User: The target is the regulatory protein LuxR from Paenibacillus polymyxa, possibly just one domain of it.

Target sequence: MLSQEEIKEFEAVQLFMERAFLVAPKLQPTLENLQLVGAICKKIEGIPLAIELAASRMSILTLEQMEERLASLLTLLTAG

Starting antibody Fv, numbered sequentially along each chain (H: heavy, L: light): VH: EVQLVQSGAEVKKPGASVKVSCKASGYTITYFALYWVRQAPGQGLEWIGEIQARWRFTNFNEKFKSRATLTVDTSTSTAYLELSSLRSEDTAVYYCARHSLMHYWGQGTLVTVSS VL: DIQMTQSPSSLSASVGDRVTITCKASQNISNYLAWFQQKPGKAPKGLIRSASTLLSGVPSRFSGSGSGTDFTLTISSLQPEDFATYYCQQNRSTPLTFGQGTKVEIK

Predicted structure:
């Protein structure tokens, strides 16, 4: 597991949090939440458009739900 | 070449406010959280709070939350701590710091509160 | 809030001595601990992050160890420039908190 400092160094995480705060202003950048954001950003390979789309879903999804759905999608796409 | 340069020493009376500046160079100020820490004479270090301007996020030690304001002016690359309703126990050196993989600190700003 | 307790509060040692400073957290902070050095009249300087990772430019005589609640800063061979006060800090959760400091004096 990466530290808070290491997670915050990624531009993908910086972008995700910037966009997430626009639609979910009560989001707290706790260690746990930053770790989830890092996992989400890794699953979408740091692609800026994908980050902005994922972050916009924070109005209707929690970070846990988003990470879970992305993990399931990737399992489906790679199991074949 | 990352540098944090703070404003000069201040002398204030109880009840006044102080605004300490911290000018960042060598990086984009919005990309990293800035922390504020103080140290009373002969004492240890006390965390005041943080600002992450890119996220529009601030967070404070509850001790200071009602009296402290953190802002960033991106056009001048300068962060500010404002502390109101000053008391003698607020006499301290105030530091800004960038806490990342490398730790960068401003030189400190002495604020003296005396009647 | 997570309390950080350092020991000793001060110590005297000779150049070349091995110096050990301990830091105890009031609850489990995994490895989210940093060590700082501060000389009189100067801002603190980072030494170690993540309990054991030496920051760039810090001499190899400094090392950190520990996880959970008990942490140690070691200076393997004290040098004249190591005369300073040392602080631990947890960064597991806010508010970030420091130990009270350990002043290292040279005999």
């Amino acid at each position: 597991m990466l530290s808070q400092e290491e997670i915050k160094e990624f531009e993908a995480v910086q972008l995700f949090m910037e966009r997430a705060f626009l639609v979910a202003p009560k989001l707290q950048p706790t260690l746990e939440n930053l770790q989830l954001v890092g996992a989400i950003c890794k699953k979408i390979e740091g692609i800026p458009l994908a980050i902005e789309l994922a972050a916009s879903r924070m109005s209707i999804l929690t970070l846990e739900q988003m990470e879970e759905r992305l993990a399931s999608l990737l399992t489906l796409l790679t199991a074949g | 070449e990352v540098q944090l340069v703070q404003s000069g020493a201040e002398v204030k009376k109880p009840g006044a406010s102080v605004k300490v500046s911290c000018k960042a160079s060598g990086y984009t100020i919005t990309y990293f959280a800035l922390y504020w820490v103080r140290q009373a004479p002969g004492q240890g270090l006390e965390w005041i709070g943080e600002i992450q301007a890119r996220w529009r996020f601030t967070n404070f030690n509850e001790k200071f939350k009602s009296r402290a304001t953190l802002t960033v002016d991106t056009s001048t690359s300068t962060a500010y701590l404002e502390l109101s309703s000053l008391r003698s126990e607020d006499t301290a050196v105030y530091y800004c710091a960038r806490h990342s993989l490398m730790h960068y600190w401003g030189q400190g700003t002495l604020v003296t509160v005396s009647s | 809030d997570i309390q950080m307790t350092q020991s000793p509060s001060s110590l005297s040692a000779s150049v070349g001595d091995r110096v050990t400073i301990t830091c105890k957290a009031s609850q489990n902070i995994s490895n989210y601990l940093a060590w700082f050095q501060q000389k009189p009249g100067k801002a603190p300087k980072g030494l170690i992050r993540s309990a054991s990772t030496l920051l760039s430019g810090v001499p190899s005589r400094f090392s950190g160890s520990g996880s959970g609640t008990d942490f140690t800063l070691t200076i393997s061979s004290l040098q004249p420039e190591d005369f300073a006060t040392y602080y631990c800090q947890q960064n597991r959760s806010t508010p970030l908190t420091f130990g009270q400091g350990t002043k290292v004096e040279i005999k």

Advisor: All structures and outcomes here are computed predictions, judged at the binding interface, rather than measurements.

User: The first round combines H:Y31L, H:R54N, H:R56M and L:R92K. H:Tyr31's backbone hydrogen-bonds to target Gln14, H:Arg54 forms salt bridges with Glu11 and Glu18, H:Arg56 grazes Leu22, and L:Arg92 contacts Gln4, Leu31 and Glu32. Do they weaken binding?

Advisor: Yes, predicted binding falls sharply, and no reliable pose emerges. Losing the CDR-H2 salt bridges is a plausible cause, since asparagine is short and uncharged, but no mutation is isolated.

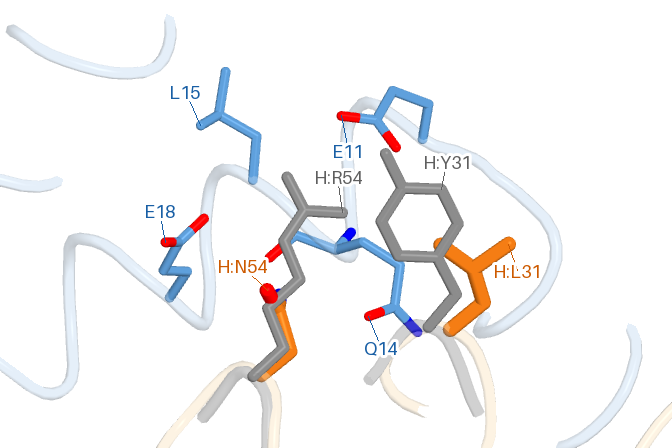
H:R54N and H:Y31L overlaid on the earlier pose near target Glu11, Gln14, Leu15 and Glu18, with old side chains gray, new ones orange and target residues blue. Only one of the repeated predictions is pictured each time, with dashes for its possible hydrogen bonds; the text follows the consensus of the predictions, so the two can differ.

User: L:Tyr32 in CDR-L1 rests against target Ser3 and Leu31. In the model, does L:Y32R tighten or loosen the complex?

Advisor: It loosens the modelled complex. The antibody docks differently, with the arginine against target Leu36 and paired with Glu67. That salt bridge apparently cannot replace the ring's packing.

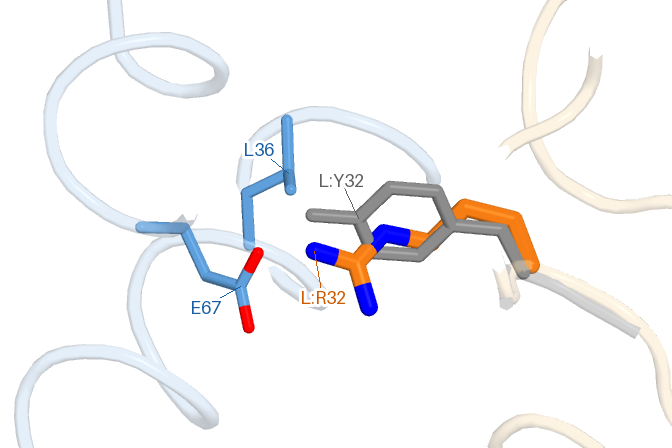
L:Y32R in the new pose, with target Leu36 and Glu67.

User: Next come H:F57Y, H:H99Y, H:L101I and L:S30K. H:Phe57 lies on target Phe21 and Pro29, H:His99 brushes Glu5, H:Leu101 meets Glu6 and Glu9, and L:Ser30 has no stable contact. Do they compromise binding relative to the working design?

Advisor: Yes, the prediction is worse. In a different pose, H:Tyr57 leaves target Phe21, H:Tyr99 reaches Leu31 and Gln35, H:Ile101 stays by Glu6 and Glu9, and L:Lys30 pairs with Glu67. As before, reaching Glu67 accompanies a poorer fit. The starting design stays.

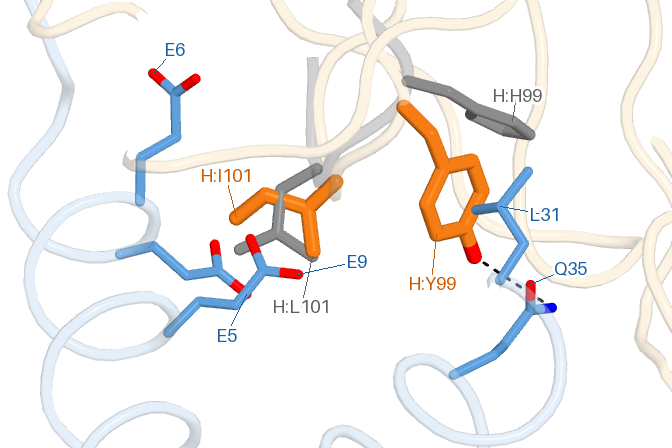
H:L101I and H:H99Y in the new pose, with target Glu5, Glu6, Glu9, Leu31 and Gln35.

User: H:Leu101 in CDR-H3 sits against target Glu6 and Glu9, while L:Thr94 in CDR-L3 has no steady partner. How do H:L101T and L:T94Q change binding?

Advisor: They boost predicted binding, and both enter the working design. H:Thr101 hydrogen-bonds to target Glu9 through backbone and side chain, and H:His99 settles against Glu5. A hydroxyl probably suits this acidic patch better than leucine does. L:Gln94 shows no steady contact here, though its contribution cannot be excluded.

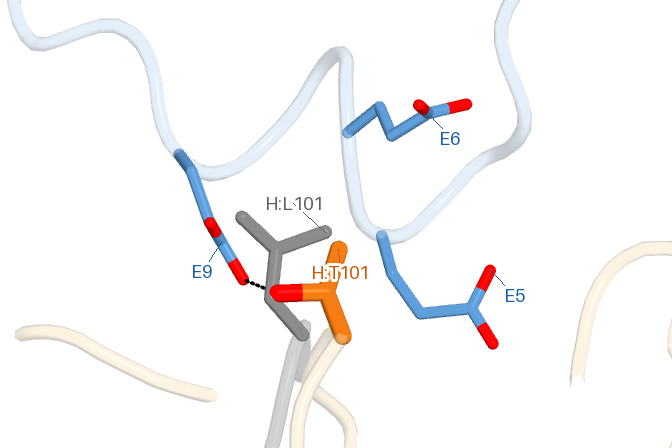
H:L101T with target Glu5, Glu6 and Glu9.

User: H:Gln52 now skims target Lys8 and Pro29, and L:Asn91 hydrogen-bonds to Gln4 and Glu5. Do H:Q52N and L:N91Y weaken binding?

Advisor: Yes, greatly, in the prediction. H:Asn52 has no stable contact. L:Tyr91 keeps the backbone bond to target Gln4 and touches Ser3, but loses the Glu5 bond, while H:Thr101 loses packing. The bulky ring may crowd a site suited to a small amide.

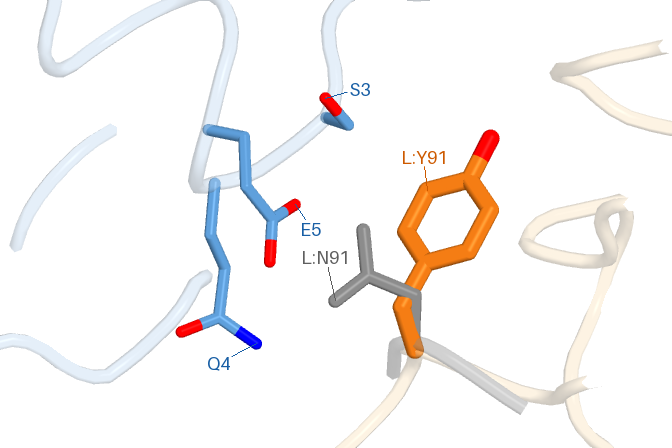
L:N91Y with target Ser3, Gln4 and Glu5.

User: H:Ser100 in CDR-H3 only grazes target Glu5 and Glu9. Does H:S100G tighten or loosen the modelled complex?

Advisor: It tightens the modelled complex and is kept. Glycine itself makes little contact, but H:Tyr35 gains a hydrogen bond to target Glu5 and H:Gln52 one to Gln14, although H:Thr101 loses packing. Removing the side chain may let neighbouring residues settle.

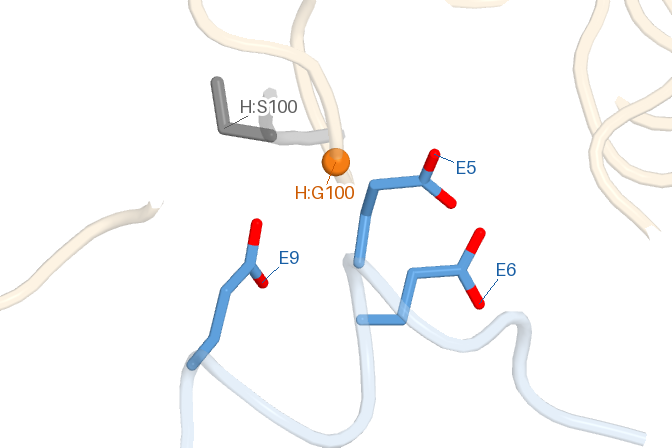
H:S100G with target Glu5, Glu6 and Glu9.

User: H:Phe57 in CDR-H2 covers target Phe21 and Pro29, and L:Gln94 now hydrogen-bonds to Gln4. Do H:F57H and L:Q94E compromise binding?

Advisor: Yes, severely, according to the model, which finds no dependable pose. Histidine is more polar than this hydrophobic patch may tolerate, and glutamate adds negative charge near an acidic helix. Either could be responsible.

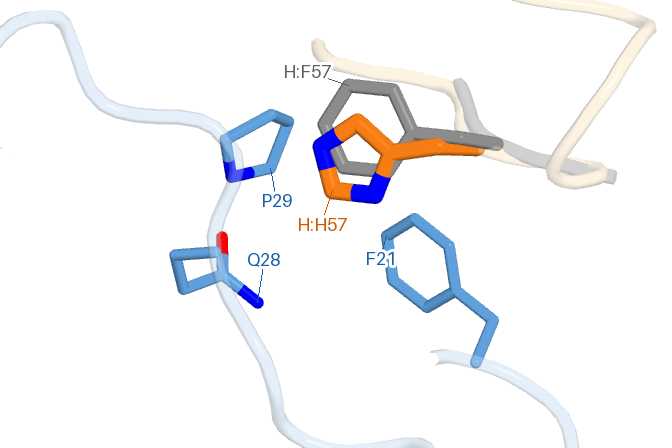
H:F57H overlaid on the earlier pose, with target Phe21, Gln28 and Pro29.

User: H:Thr101 hydrogen-bonds to target Glu9, and L:Leu96 in CDR-L3 lightly touches Gln4 and Glu5. What do H:T101S and L:L96F do to binding?

Advisor: They leave predicted binding about as it is and are not kept. H:Ser101 preserves the bonds to target Glu9, suggesting the hydroxyl matters more than threonine's methyl. L:Phe96 leans on Gln4, which trades a bond with L:Gln94 for one with L:Arg92's backbone.

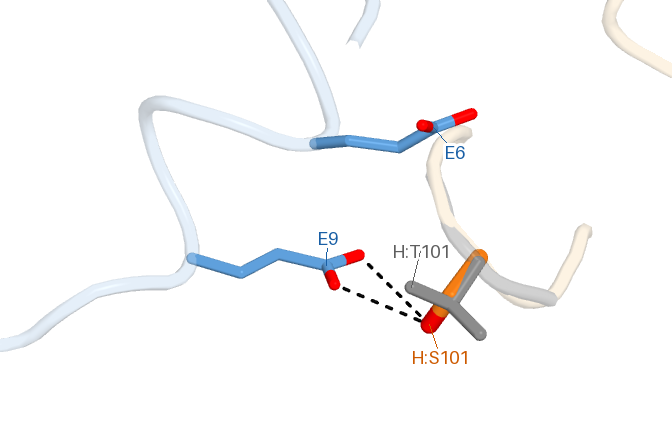
H:T101S with target Glu6 and Glu9.

User: H:Phe32 in CDR-H1 lies against target Glu9. Does H:F32P weaken binding?

Advisor: No, predicted binding looks unaffected. Proline contacts target Lys8 instead, and H:Tyr31 loses its backbone bond to Gln14. The aromatic ring seems dispensable, but without a gain it stays.

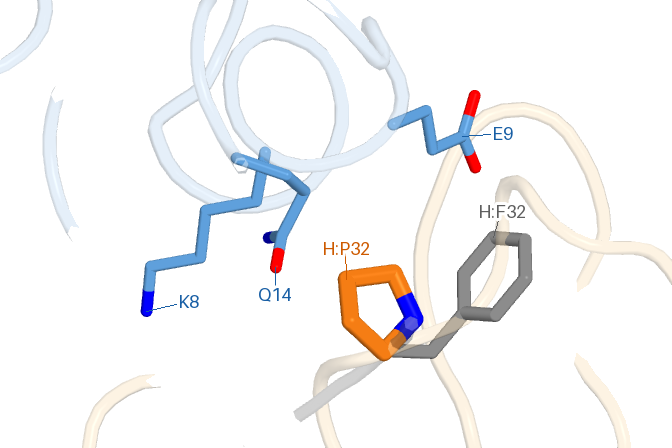
H:F32P with target Lys8, Glu9 and Gln14.

User: With H:Phe57 on target Phe21 and Pro29, does H:F57Y alone tighten or loosen the complex?

Advisor: Neither; the modelled complex holds about as well, so the working design stands. Tyrosine keeps the Pro29 contact, though not Phe21. The shared six-membered ring probably does the work.

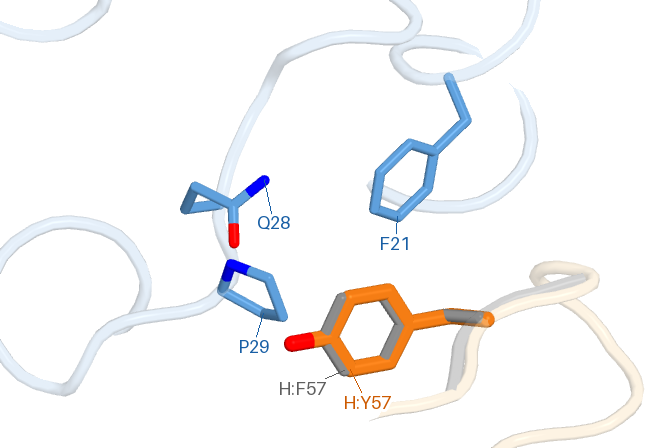
H:F57Y with target Phe21, Gln28 and Pro29.

User: H:Gly100 skims target Glu5, Glu6 and Glu9, and H:Thr101 bonds to Glu9. Do H:G100R and H:T101Y compromise binding?

Advisor: Yes, the prediction is far worse. The pose shifts, both new residues end up by target Phe10, and the bonds from H:Thr101 to Glu9 and H:Tyr35 to Glu5 vanish. There is probably too little room for such bulk, despite arginine's complementary charge.

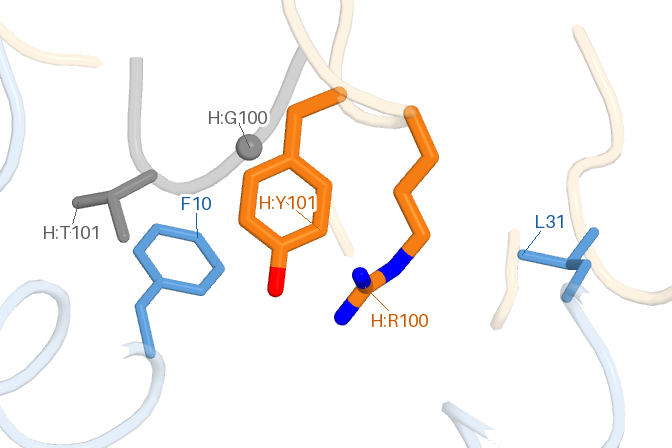
H:G100R and H:T101Y in the new pose, with target Phe10 and Leu31.

User: H:Phe57 contacts target Phe21 and Pro29. L:Tyr32 now touches Met1, Ser3 and Leu31 and hydrogen-bonds to Gln35. How do H:F57V and L:Y32D change binding?

Advisor: They erode predicted binding badly, leaving no credible pose. Each removes an aromatic ring from a largely nonpolar contact, so both may contribute.

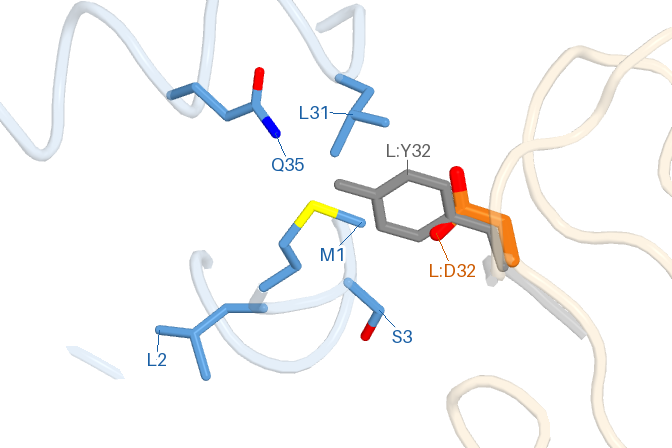
L:Y32D overlaid on the earlier pose, with target Met1, Leu2, Ser3, Leu31 and Gln35.

User: L:Ser50 in CDR-L2 brushes target Met1 and Glu6, and H:Phe57 still rests on Phe21 and Pro29. Do H:F57G and L:S50D weaken binding?

Advisor: Yes, predicted binding drops steeply, with no trustworthy pose. Glycine offers the hydrophobic patch no side chain, and aspartate may repel target Glu6. Their effects cannot be separated.

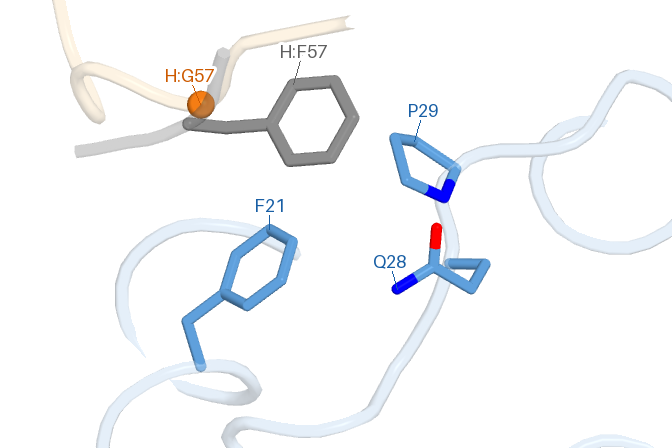
H:F57G overlaid on the earlier pose, with target Phe21, Gln28 and Pro29.

User: Take H:T101S, at the bonds to target Glu9, with L:Y32D, at the contacts with Met1, Ser3, Leu31 and Gln35. Is the modelled complex tighter or looser?

Advisor: Much looser, and the model cannot place the antibody reliably. Since H:Ser101 was tolerated alongside L:L96F, the likelier cause is L:Y32D, which puts a short, charged group where a ring packs.

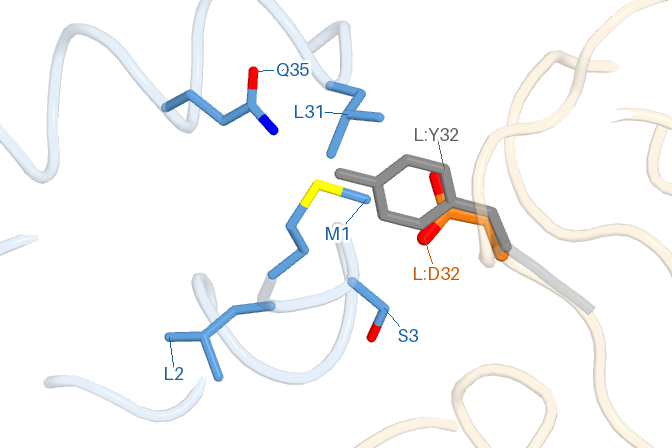
L:Y32D superimposed on the earlier pose beside target Met1, Leu2, Ser3, Leu31 and Gln35.

User: Now consider H:Y31T, H:Q52I, H:F57Y and H:H99F. H:Tyr31's backbone and H:Gln52 bond to target Gln14, H:Phe57 covers Phe21 and Pro29, and H:His99 grazes Glu5 and Glu9. Do they compromise binding?

Advisor: No, they are a predicted improvement, and all are carried forward. H:Thr31 keeps the backbone bond, and H:Tyr57 covers the same patch. H:Ile52 trades its bond for packing on target Lys8, while H:Phe99 presses against Glu5. Nonpolar contact with the carbon stems of these charged residues may explain the gain. H:F57Y alone was neutral, and the others are not isolated.

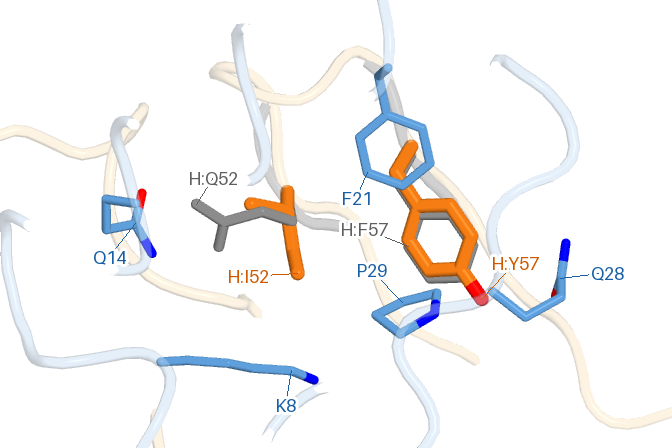
H:F57Y and H:Q52I with target Lys8, Gln14, Phe21, Gln28 and Pro29.

User: L:Leu96 makes only glancing contact with target Gln4 and Glu5. What does L:L96T do to binding?

Advisor: It leaves predicted binding essentially unchanged and is not adopted. Threonine just reaches target Glu5, to which L:Gln89 gains a hydrogen bond. With phenylalanine also tolerated, this position appears permissive.

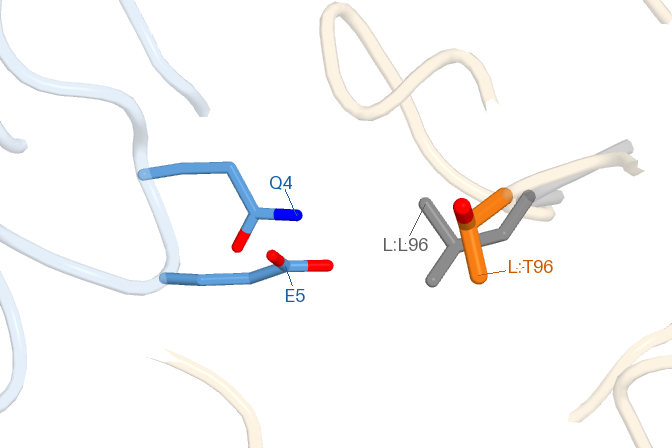
L:L96T with target Gln4 and Glu5.

User: H:Glu50 in CDR-H2 forms a salt bridge with target Lys8. Does H:E50Q weaken binding?

Advisor: Yes, by a large predicted margin. Glutamine finds no steady partner, the pose shifts, and the bonds from H:Thr31 to target Gln14 and H:Tyr35 to Glu5 disappear. Since the shape is nearly the same, the missing charge is the likely cause.

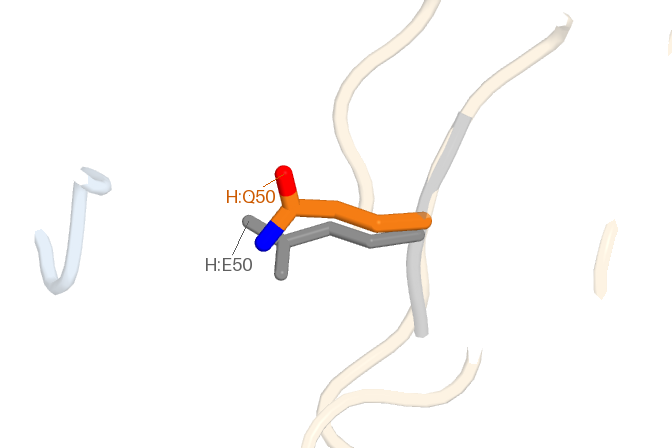
H:E50Q in the new pose, with no target residue close enough to draw.

User: Which design is best overall, and what does this target want?

Advisor: The best carries H:Y31T, H:Q52I, H:F57Y, H:H99F, H:S100G, H:L101T and L:T94Q. It is predicted to bind far better than the start, with a confidently modelled interface.

Final sequence: VH: EVQLVQSGAEVKKPGASVKVSCKASGYTITTFALYWVRQAPGQGLEWIGEIIARWRYTNFNEKFKSRATLTVDTSTSTAYLELSSLRSEDTAVYYCARFGTMHYWGQGTLVTVSS VL: DIQMTQSPSSLSASVGDRVTITCKASQNISNYLAWFQQKPGKAPKGLIRSASTLLSGVPSRFSGSGSGTDFTLTISSLQPEDFATYYCQQNRSQPLTFGQGTKVEIK

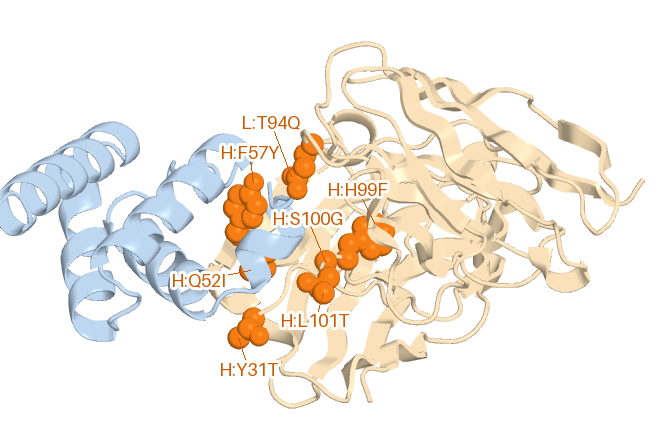
The whole final complex, with the target pale blue, the binder pale orange and side chains that differ from the start as orange spheres.

The predictions favor a negative charge at H:50 for target Lys8, and small residues in CDR-H3: glycine at H:100 and threonine or serine at H:101 for Glu9. H:Tyr35 and L:Asn91 hydrogen-bond to target Glu5, while nonpolar H:Ile52 and H:Phe99 lie against Lys8 and Glu5.

They also favor phenylalanine or tyrosine at H:57 over target Phe21 and Pro29, and tyrosine at L:32 by Leu31 and Gln35. H:Trp55 spans the target from Lys8 to Pro29, and H:Arg54, L:Arg49 and L:Arg92 pair with target glutamates, though none of these is tested individually.

The models argue against neutralizing H:Glu50 or putting charge at L:32. With less certainty, because the mutations come in groups, they disfavor bulk at H:100, H:101 and L:91, small or polar replacements for the H:57 ring, and new acidic residues facing target Gln4 to Glu6.